The target is a gamma-glutamylcyclotransferase from Gammaproteobacteria. The site on it combines a largely nonpolar patch, a pair of neighbouring tyrosines and a cluster of acidic side chains. The binder is a 68-residue minibinder that meets this site with two helices.

Target sequence: MTKILKTMHVQFLFVYGSLMRGASLDTHPLLAQHAAYVCAAMWQGRLYRVDYYPGAVKTQTVSDRVHGELYRLHEPGDLLARLDQYEECAPEFPEPTEYVRSKESVVIENGDSVRAWIYLYNWPLVKLERIESGDFRRGG

Starting binder sequence: NFEEEIRRLDREPEEFMEEMNEEIRELMEEGGEGSEEIIFQLALMQRAMERYFGRRLRELKDRAAEEQ

Predicted starting complex, target first:
């Protein structure tokens, strides 16, 4: 019970790639009607270019930052199941998957930490270019 | 002429994704029964195509490097 309740309490999603808002500031179609934009946020990690899309990995270096957006999920279970399909990491996909969904602490503009779901890159980093700014919109 | 193909692959995926985004936007504006599921399926296709274009670009760059 405690483990299940902890998982269901994570009602935020941090996105750092294609699911972010574009110049129009419209919510991405997969998130529209299922989540609400909260604010910009940062996560301790490194960002890499995976061909046309980004991949973030966790690091122990406290100065490493990935810039992204925080969303509050209306019904986390429903949307997360769809996003797992979108990232091809749902249970039916063969392991190791390119991305995995992880619970992480992100920092919002006022300095507070928030628990959020993040899709982290899960393949070897060999030959990938680091996006030094940590912000996919700037590398792009 | 790998260099020219690599330059095309830098732009073609973006143009394809923009066309698909237009279709999705029209569905979102009209609403209608079942549009949400169609939008989800189109987004899955976009993601799969993004991966496909990425593999093509990597393969082309690897072949170009071997030819040097």
């Amino acid at each position: 019970m405690t483990k299940i309740l902890k998982t269901m309490h994570v009602q935020f999603l941090f996105v750092y790639g294609s699911l972010m808002r574009g110049a129009s500031l419209d919510t991405h179609p997969l998130l529209a009607q299922h989540a609400a934009y909260v604010c910009a946020a940062m996560w301790q990690g490194r960002l890499y270019r995976v061909d046309y899309y980004p991949g973030a990995v966790k690091t122990q270096t406290v100065s490493d930052r990935v810039h992204g957006e925080l969303y509050r999920l209306h019904e986390p279970g429903d949307l997360l199941a769809r996003l797992d399909q979108y990232e091809e990491c749902a249970p039916e996909f063969p392991e190791p998957t390119e991305y995995v969904r992880s619970k992480e602490s992100v920092v919002i503009e006022n300095g507070d930490s928030v628990r959020a779901w993040i899709y982290l890159y899960n393949w070897p980093l060999v030959k990938l270019e680091r996006i030094e700014s940590g912000d996919f919109r700037r590398g792009g | 002429n790998f260099e020219e193909e690599i330059r095309r692959l830098d732009r073609e995926p973006e143009e394809f994704m923009e066309e698909m985004n237009e279709e999705i936007r029209e569905l979102m504006e009209e609403g209608g029964e079942g549009s949400e599921e169609i939008i989800f399926q189109l987004a899955l296709m976009q993601r799969a195509m993004e991966r496909y274009f990425g593999r093509r670009l990597r393969e082309l760059k690897d072949r170009a490097a071997e030819e040097q």

Nothing here is measured at the bench: every structure and every change in binding is a model's prediction.

At the start, the binder's helix 2 makes most of the contacts, running from the target's L30 and Y86 past E87 and E88 to Y52 and Y53. Helix 1 rests against the target's P29 and Y52. Each design makes a few replacements in the best binder so far, called the template.

## E36N, E50Y and F53L

What would you expect from E36N, E50Y and F53L together? Expect weaker binding. On helix 2, the binder's E36 forms a salt bridge with target R82 and a hydrogen bond with target H34. The shorter, neutral asparagine keeps neither, which may explain the decline. Binder position 50 also switches from target Y53 to Y52, while the new leucine at 53 stays against Y52. The starting binder remains the template.

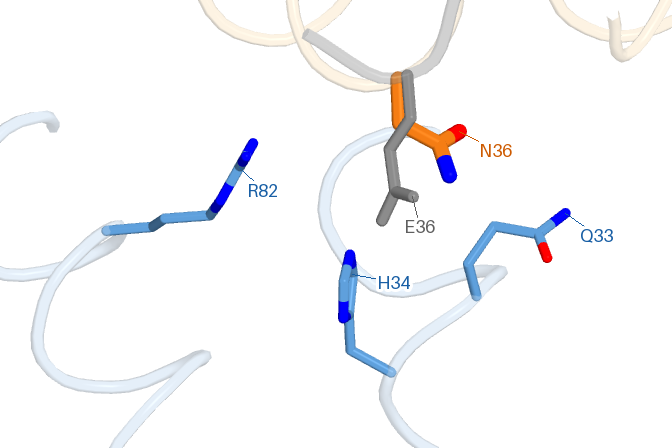
E36N beside target Q33, H34 and R82, with the old side chain gray, the new one orange and target residues blue. Here and below, any dashes link polar atoms that lie close in one sampled model; the discussion ignores those that don't recur across predictions.

## M28Q and G54H

Suppose M28Q and G54H are present. Is this a poorer binder? No, it is predicted to be a better one. Glycine at binder position 54 only grazes the target, whereas histidine lies against target V50, D51 and Y53 and hydrogen-bonds to D51. The binder's L57 now reaches that aspartate too. On helix 1, Q28 rests on target P29 as the methionine did. The new contacts suggest that position 54 helps, but neither replacement is tested alone. Both enter the template.

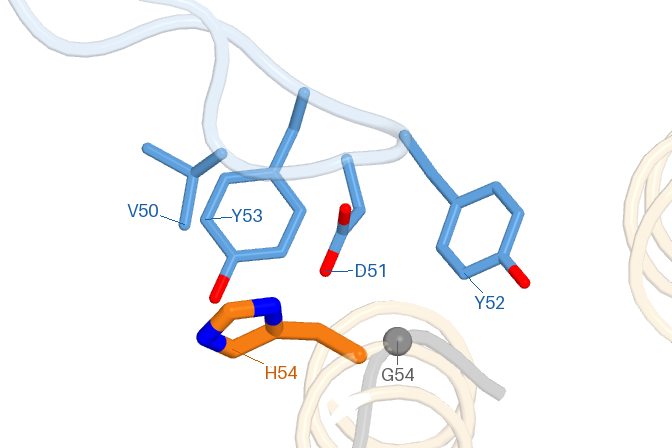
G54H beside target V50, D51, Y52 and Y53.

## A48E, F53L and D62V

Is binding gained or reduced with A48E, F53L and D62V? It is greatly reduced in the prediction. The binder's new E48 puts a negative charge near target E88, and valine at 62 cannot keep the aspartate's salt bridge to target K127. Leucine at 53 still meets target Y52. Added repulsion and lost attraction may both contribute.

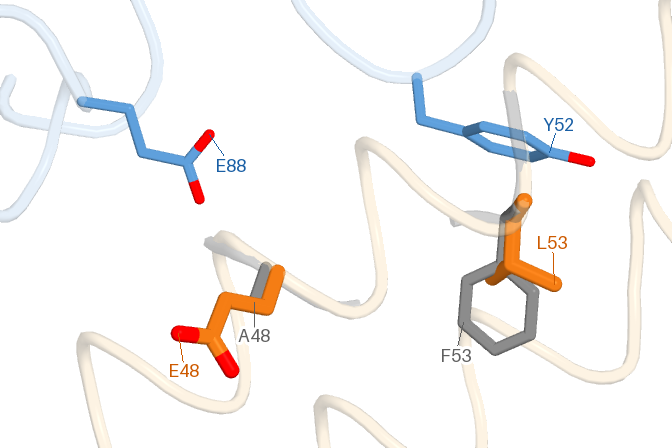
F53L and A48E with target Y52 and E88.

## P13H, E15R and R47Q

Can you tell how binding shifts, if at all, with P13H, E15R and R47Q? Predicted binding shifts far downward. In the template, the binder's R47 lies against target Y53 and Y86 and pairs with E87. Binder P13 touches target Y52, and binder E15 has no lasting contact. Losing the arginine's charge is a plausible cause, but the model cannot place this design reliably, so its new contacts are unknown.

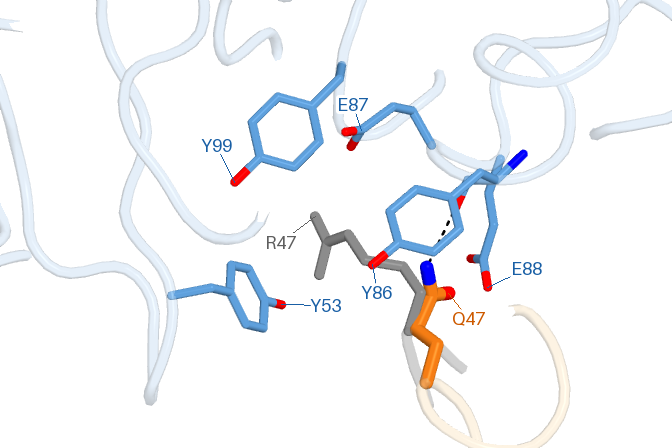
R47Q with target Y53, Y86, E87 and E88.

## P13H and E50R

After P13H and E50R, does binding go down? Yes, it is predicted to fall steeply. Binder position 13 loses touch with target Y52, while position 50 moves from target Y53 onto Y52. The backbone hydrogen bond from binder L9 to that tyrosine disappears, as does the bond from binder E36 to target H34. The arginine may disturb how helix 1 sits, and new contacts from binder I39 and R47 apparently do not compensate.

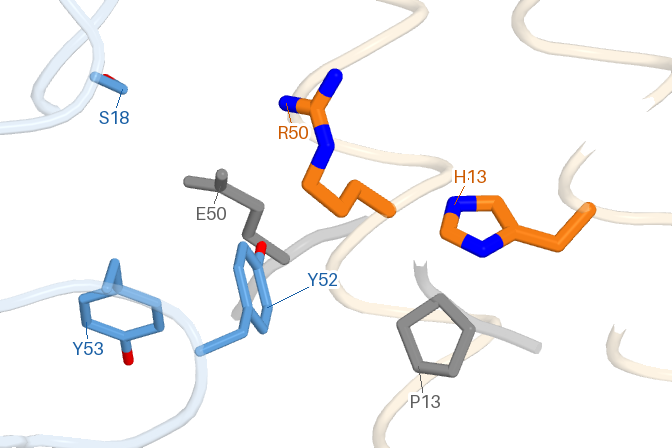
E50R and P13H with target S18, Y52 and Y53.

## A43E and F53Y

What would you expect if the template took A43E and F53Y? Expect much weaker binding. The binder's A43 sits on target L30 and Y86, a nonpolar setting where a carboxylate is probably costly to bury. F53Y adds a hydroxyl to a ring that meets target Y52. No trustworthy model of the complex emerges to tell these effects apart.

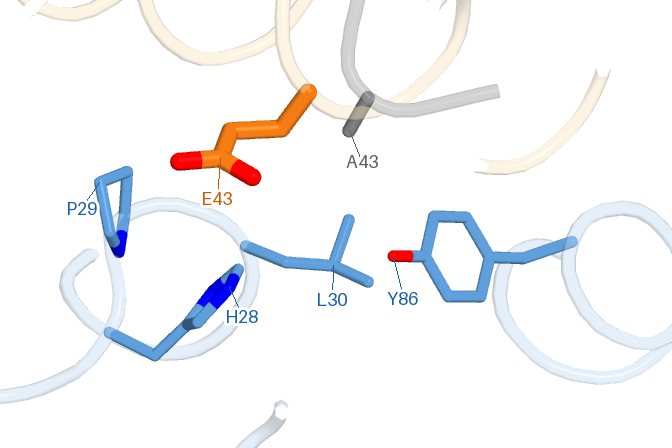
A43E with target H28, P29, L30 and Y86.

## L9Y and D62Q

Suppose the binder carries L9Y and D62Q. Does it become a poorer one? Yes, far poorer, by prediction. Tyrosine at 9 only brushes target Y52, and the backbone hydrogen bond there is gone. Neutral glutamine at 62 gives up the salt bridge to target K127, and binder R58 loses its own to target D51. Both helices lose polar contacts, so either replacement could be responsible.

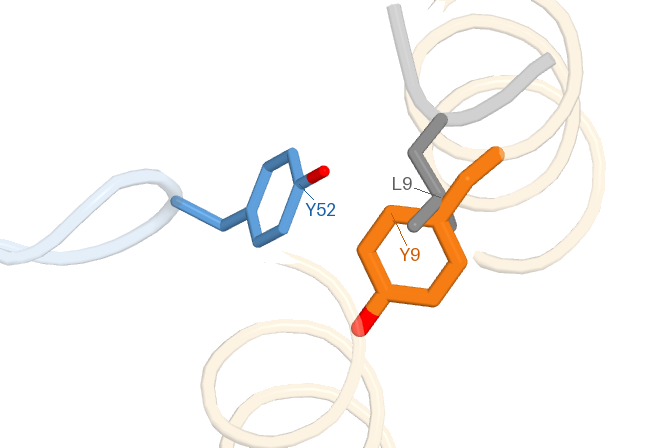
L9Y beside target Y52.

## E36L, A48S and E50R

Do E36L, A48S and E50R raise binding or reduce it? They sharply reduce computed binding. Leucine at 36 trades the polar links to target H34 and R82 for contact with Q33, and serine at 48 loses a faint contact with target E88. Arginine at 50 again settles on target Y52, while binder L9 and P13 lose their hold there. The repeat suggests that this arginine competes with helix 1 for the tyrosine.

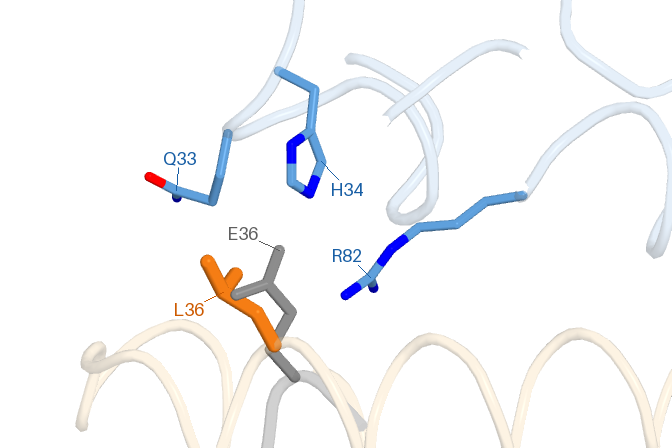
E36L with target Q33, H34 and R82.

## L44I and F53D

How does binding shift, if at all, with L44I and F53D? It is predicted to shift a long way down. Isoleucine at 44 keeps the leucine's contacts with target Q85 and Y86. Aspartate at 53 still touches target Y52, but binder L9 and L57 lose their links to it, and binder R51 leaves target Y53. A small charged group is probably a poor substitute for a phenyl ring in this cluster.

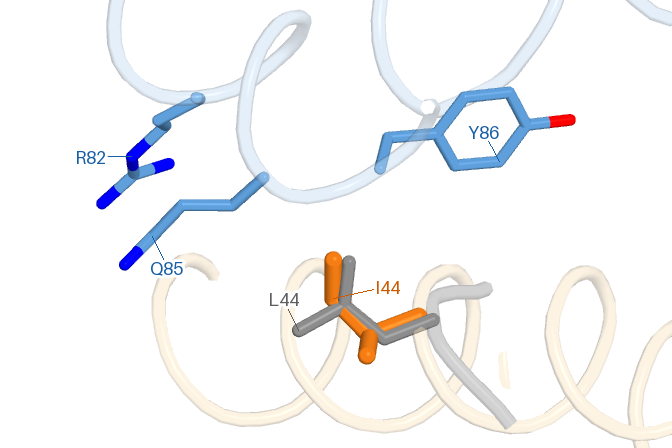
L44I with target R82, Q85 and Y86.

## P13H, A43L and H54S

With P13H, A43L and H54S in place, does binding go down? No, predicted binding goes up. Leucine at 43 keeps the alanine's contacts with target L30 and Y86 and also reaches P29, plausibly filling the nonpolar patch better. Serine at 54 retains a hydrogen bond to target D51 and adds one to the backbone of V50. Histidine at 13 rests on target Y52 as the proline did, so its presence in earlier losses does not rule it out.

Elsewhere, binder D10 takes over from L9 in hydrogen-bonding to target Y52, and binder K61 pairs with target D51. Binder E36 loses its bridge to target R82, and binder R47 leaves target Y53. The credit cannot be divided, and all three replacements join the template.

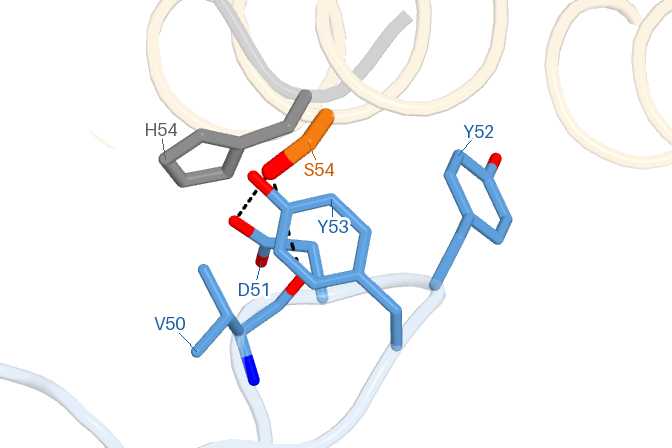
H54S with target V50, D51, Y52 and Y53.

## F40L and R51A

What would you expect of F40L with R51A? Expect far weaker binding. The template's R51 forms salt bridges with target E87, E88 and E98, which alanine cannot do. Binder F40 covers target L30, R82 and Q85, and leucine offers less surface. The placement of this design is uncertain, so these explanations rest on the old contacts alone.

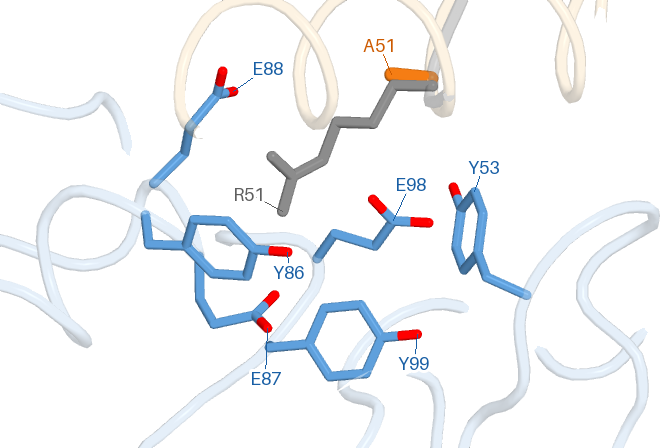
R51A, overlaid on the template's pose, with target Y53, E87, E88 and E98.

## L9M, E50P and D62K

Suppose L9M, E50P and D62K are introduced. Is the binder poorer? Yes, it is modelled as poorer. Lysine at 62 reverses the charge and loses the salt bridge to target K127. Proline at 50 still touches target Y53 but may strain helix 2, where S54 loses its bond to target V50 and K61 its bridge to target D51. Methionine at 9, like the leucine, only skims target Y52.

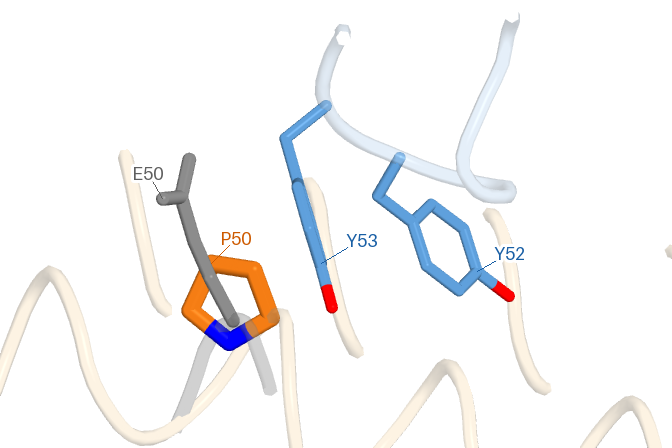
E50P with target Y52 and Y53.

## L9F, D10M and R51V

Is binding gained or reduced with L9F, D10M and R51V? The prediction is a large reduction. Valine at 51 keeps contact with target Y53 but none with the acidic cluster. Methionine at 10 loses the aspartate's hydrogen bond to target Y52, and position 9 remains marginal. The missing positive charge is a likely cause, though it is not isolated here.

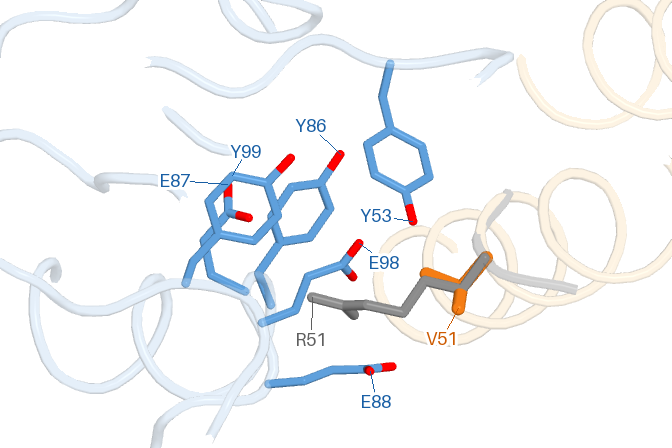
R51V with target Y53, E87, E88 and E98.

## R51E and F53M

Can you say which way binding moves, if at all, with R51E and F53M? It moves sharply downward in the model. Glutamate at 51 puts a negative charge near target E88 and E98, probably turning attraction into repulsion. Methionine at 53 stays on target Y52, although binder D10 no longer lies against that ring.

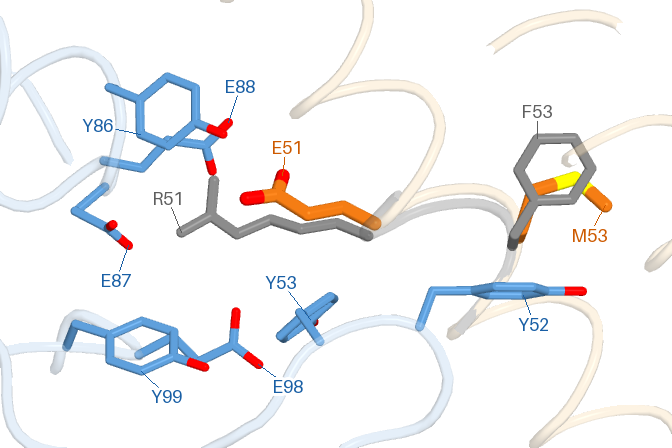
R51E and F53M with target Y52, Y53, E87, E88 and E98.

## F40Y, R47L and R58W

Does binding drop after F40Y, R47L and R58W? Yes, a large drop is predicted. The template's R47 pairs with target E87 and its R58 with target D51, and neither new side chain carries a charge. F40Y adds a hydroxyl near the nonpolar patch. The lost salt bridges are reasonable suspects, but the model finds no dependable bound arrangement to check them against.

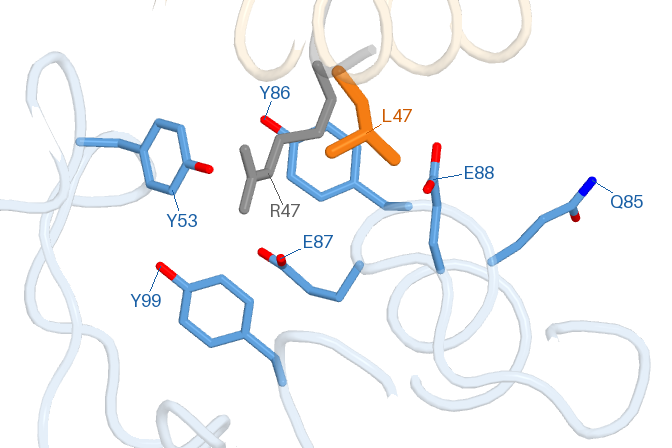
R47L, overlaid on the template's pose, with target Y53, Y86, E87 and E88.

## L9I and F40W

What would you expect from L9I and F40W? Expect roughly unchanged binding. Tryptophan at 40 keeps the contacts with target L30, R82 and Q85 and adds Y86, while isoleucine at 9 sits more fully on target Y52. In exchange, binder L43 leaves target Y86 and binder K61 loses its salt bridge. The larger ring seems to fit without a net gain, and the template stays as it is.

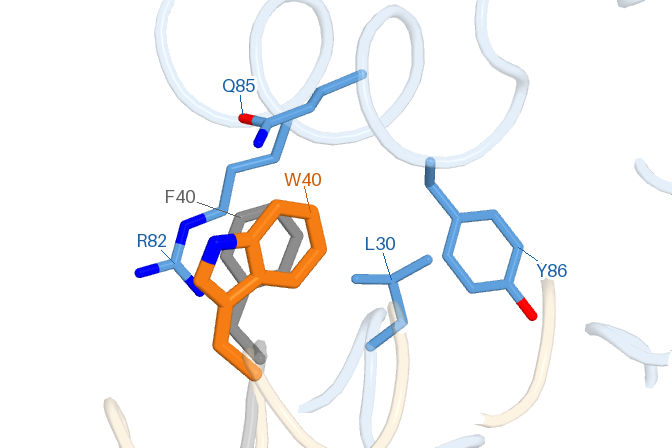
F40W with target L30, R82, Q85 and Y86.

## S54F and D62Y

Suppose S54F and D62Y are present. Is this a poorer binder? Yes, according to the prediction. Phenylalanine at 54 lies against target V50, D51 and Y53 without the serine's hydrogen bonds. Tyrosine at 62 loses the bridge to target K127, and binder R58 loses its bridge to target D51. Nonpolar contact apparently does not repay these polar losses.

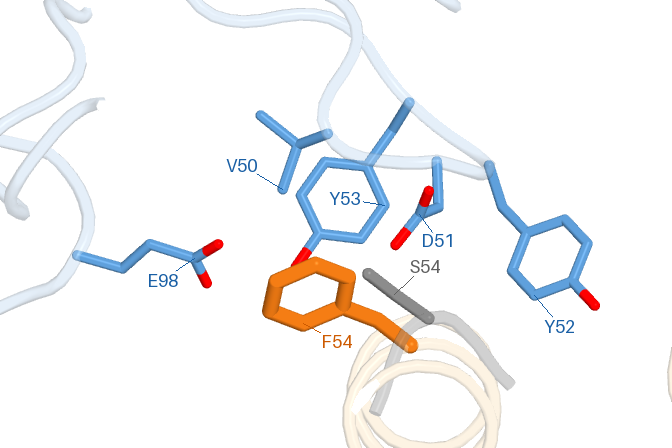
S54F with target V50, D51, Y52 and Y53.

## I38L and S54G

Is binding gained or reduced with I38L and S54G? Neither, as predicted binding is about the same. Binder position 38 stays clear of the target with either side chain. Glycine at 54 gives up the serine's hydrogen bonds, and binder K61 loses its bridge to target D51. The contacts do not explain the level result, which suggests that these bonds are dispensable. The template is kept.

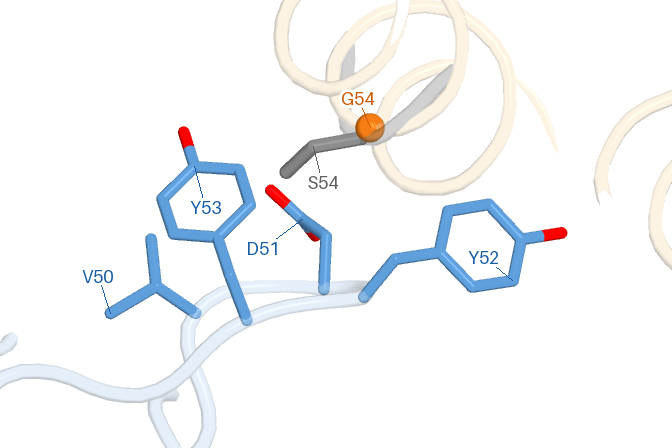
S54G with target V50, D51, Y52 and Y53.

## What the predictions favor

The best design comes from P13H, A43L and H54S, made on top of M28Q and G54H. Its net changes are P13H, M28Q, A43L and G54S. It is predicted to bind far better than the starting binder, and its interface is modelled with confidence.

Final binder sequence: NFEEEIRRLDREHEEFMEEMNEEIRELQEEGGEGSEEIIFQLLLMQRAMERYFSRRLRELKDRAAEEQ

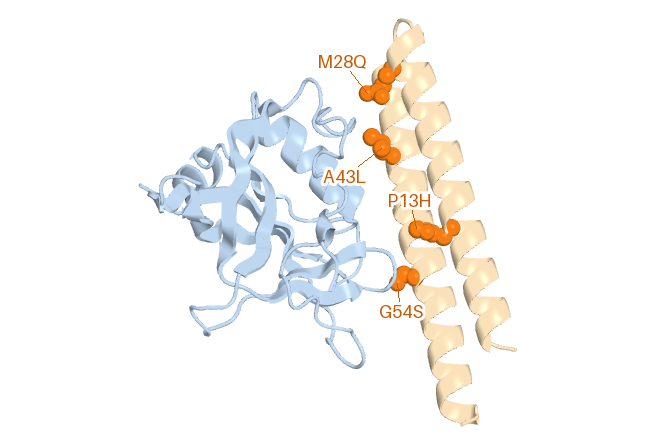
The final complex, with the target pale blue, the binder pale orange and the side chains that differ from the start as orange spheres.

Because replacements always come in groups, preferences at single positions are inferences. The predictions most consistently favor arginines at binder positions 47 and 51, facing the target's acidic cluster of E87, E88 and E98. Over the patch around target P29, L30 and Y86, they favor nonpolar side chains: phenylalanine or tryptophan at binder position 40, and leucines at 43 and 44.

Around target D51 and Y52, they favor keeping binder D10, F53, L57 and R58, with serine or glycine serving about equally at 54. Toward the ends of helix 2, they favor keeping E36 near target H34 and R82, and D62 opposite target K127.

The predictions disfavor removing the central arginines or those outer acids, and placing negative charge at binder positions 43, 48, 51 or 53. They also disfavor exchanging the binder's E50 for proline, or for a large side chain that moves onto target Y52.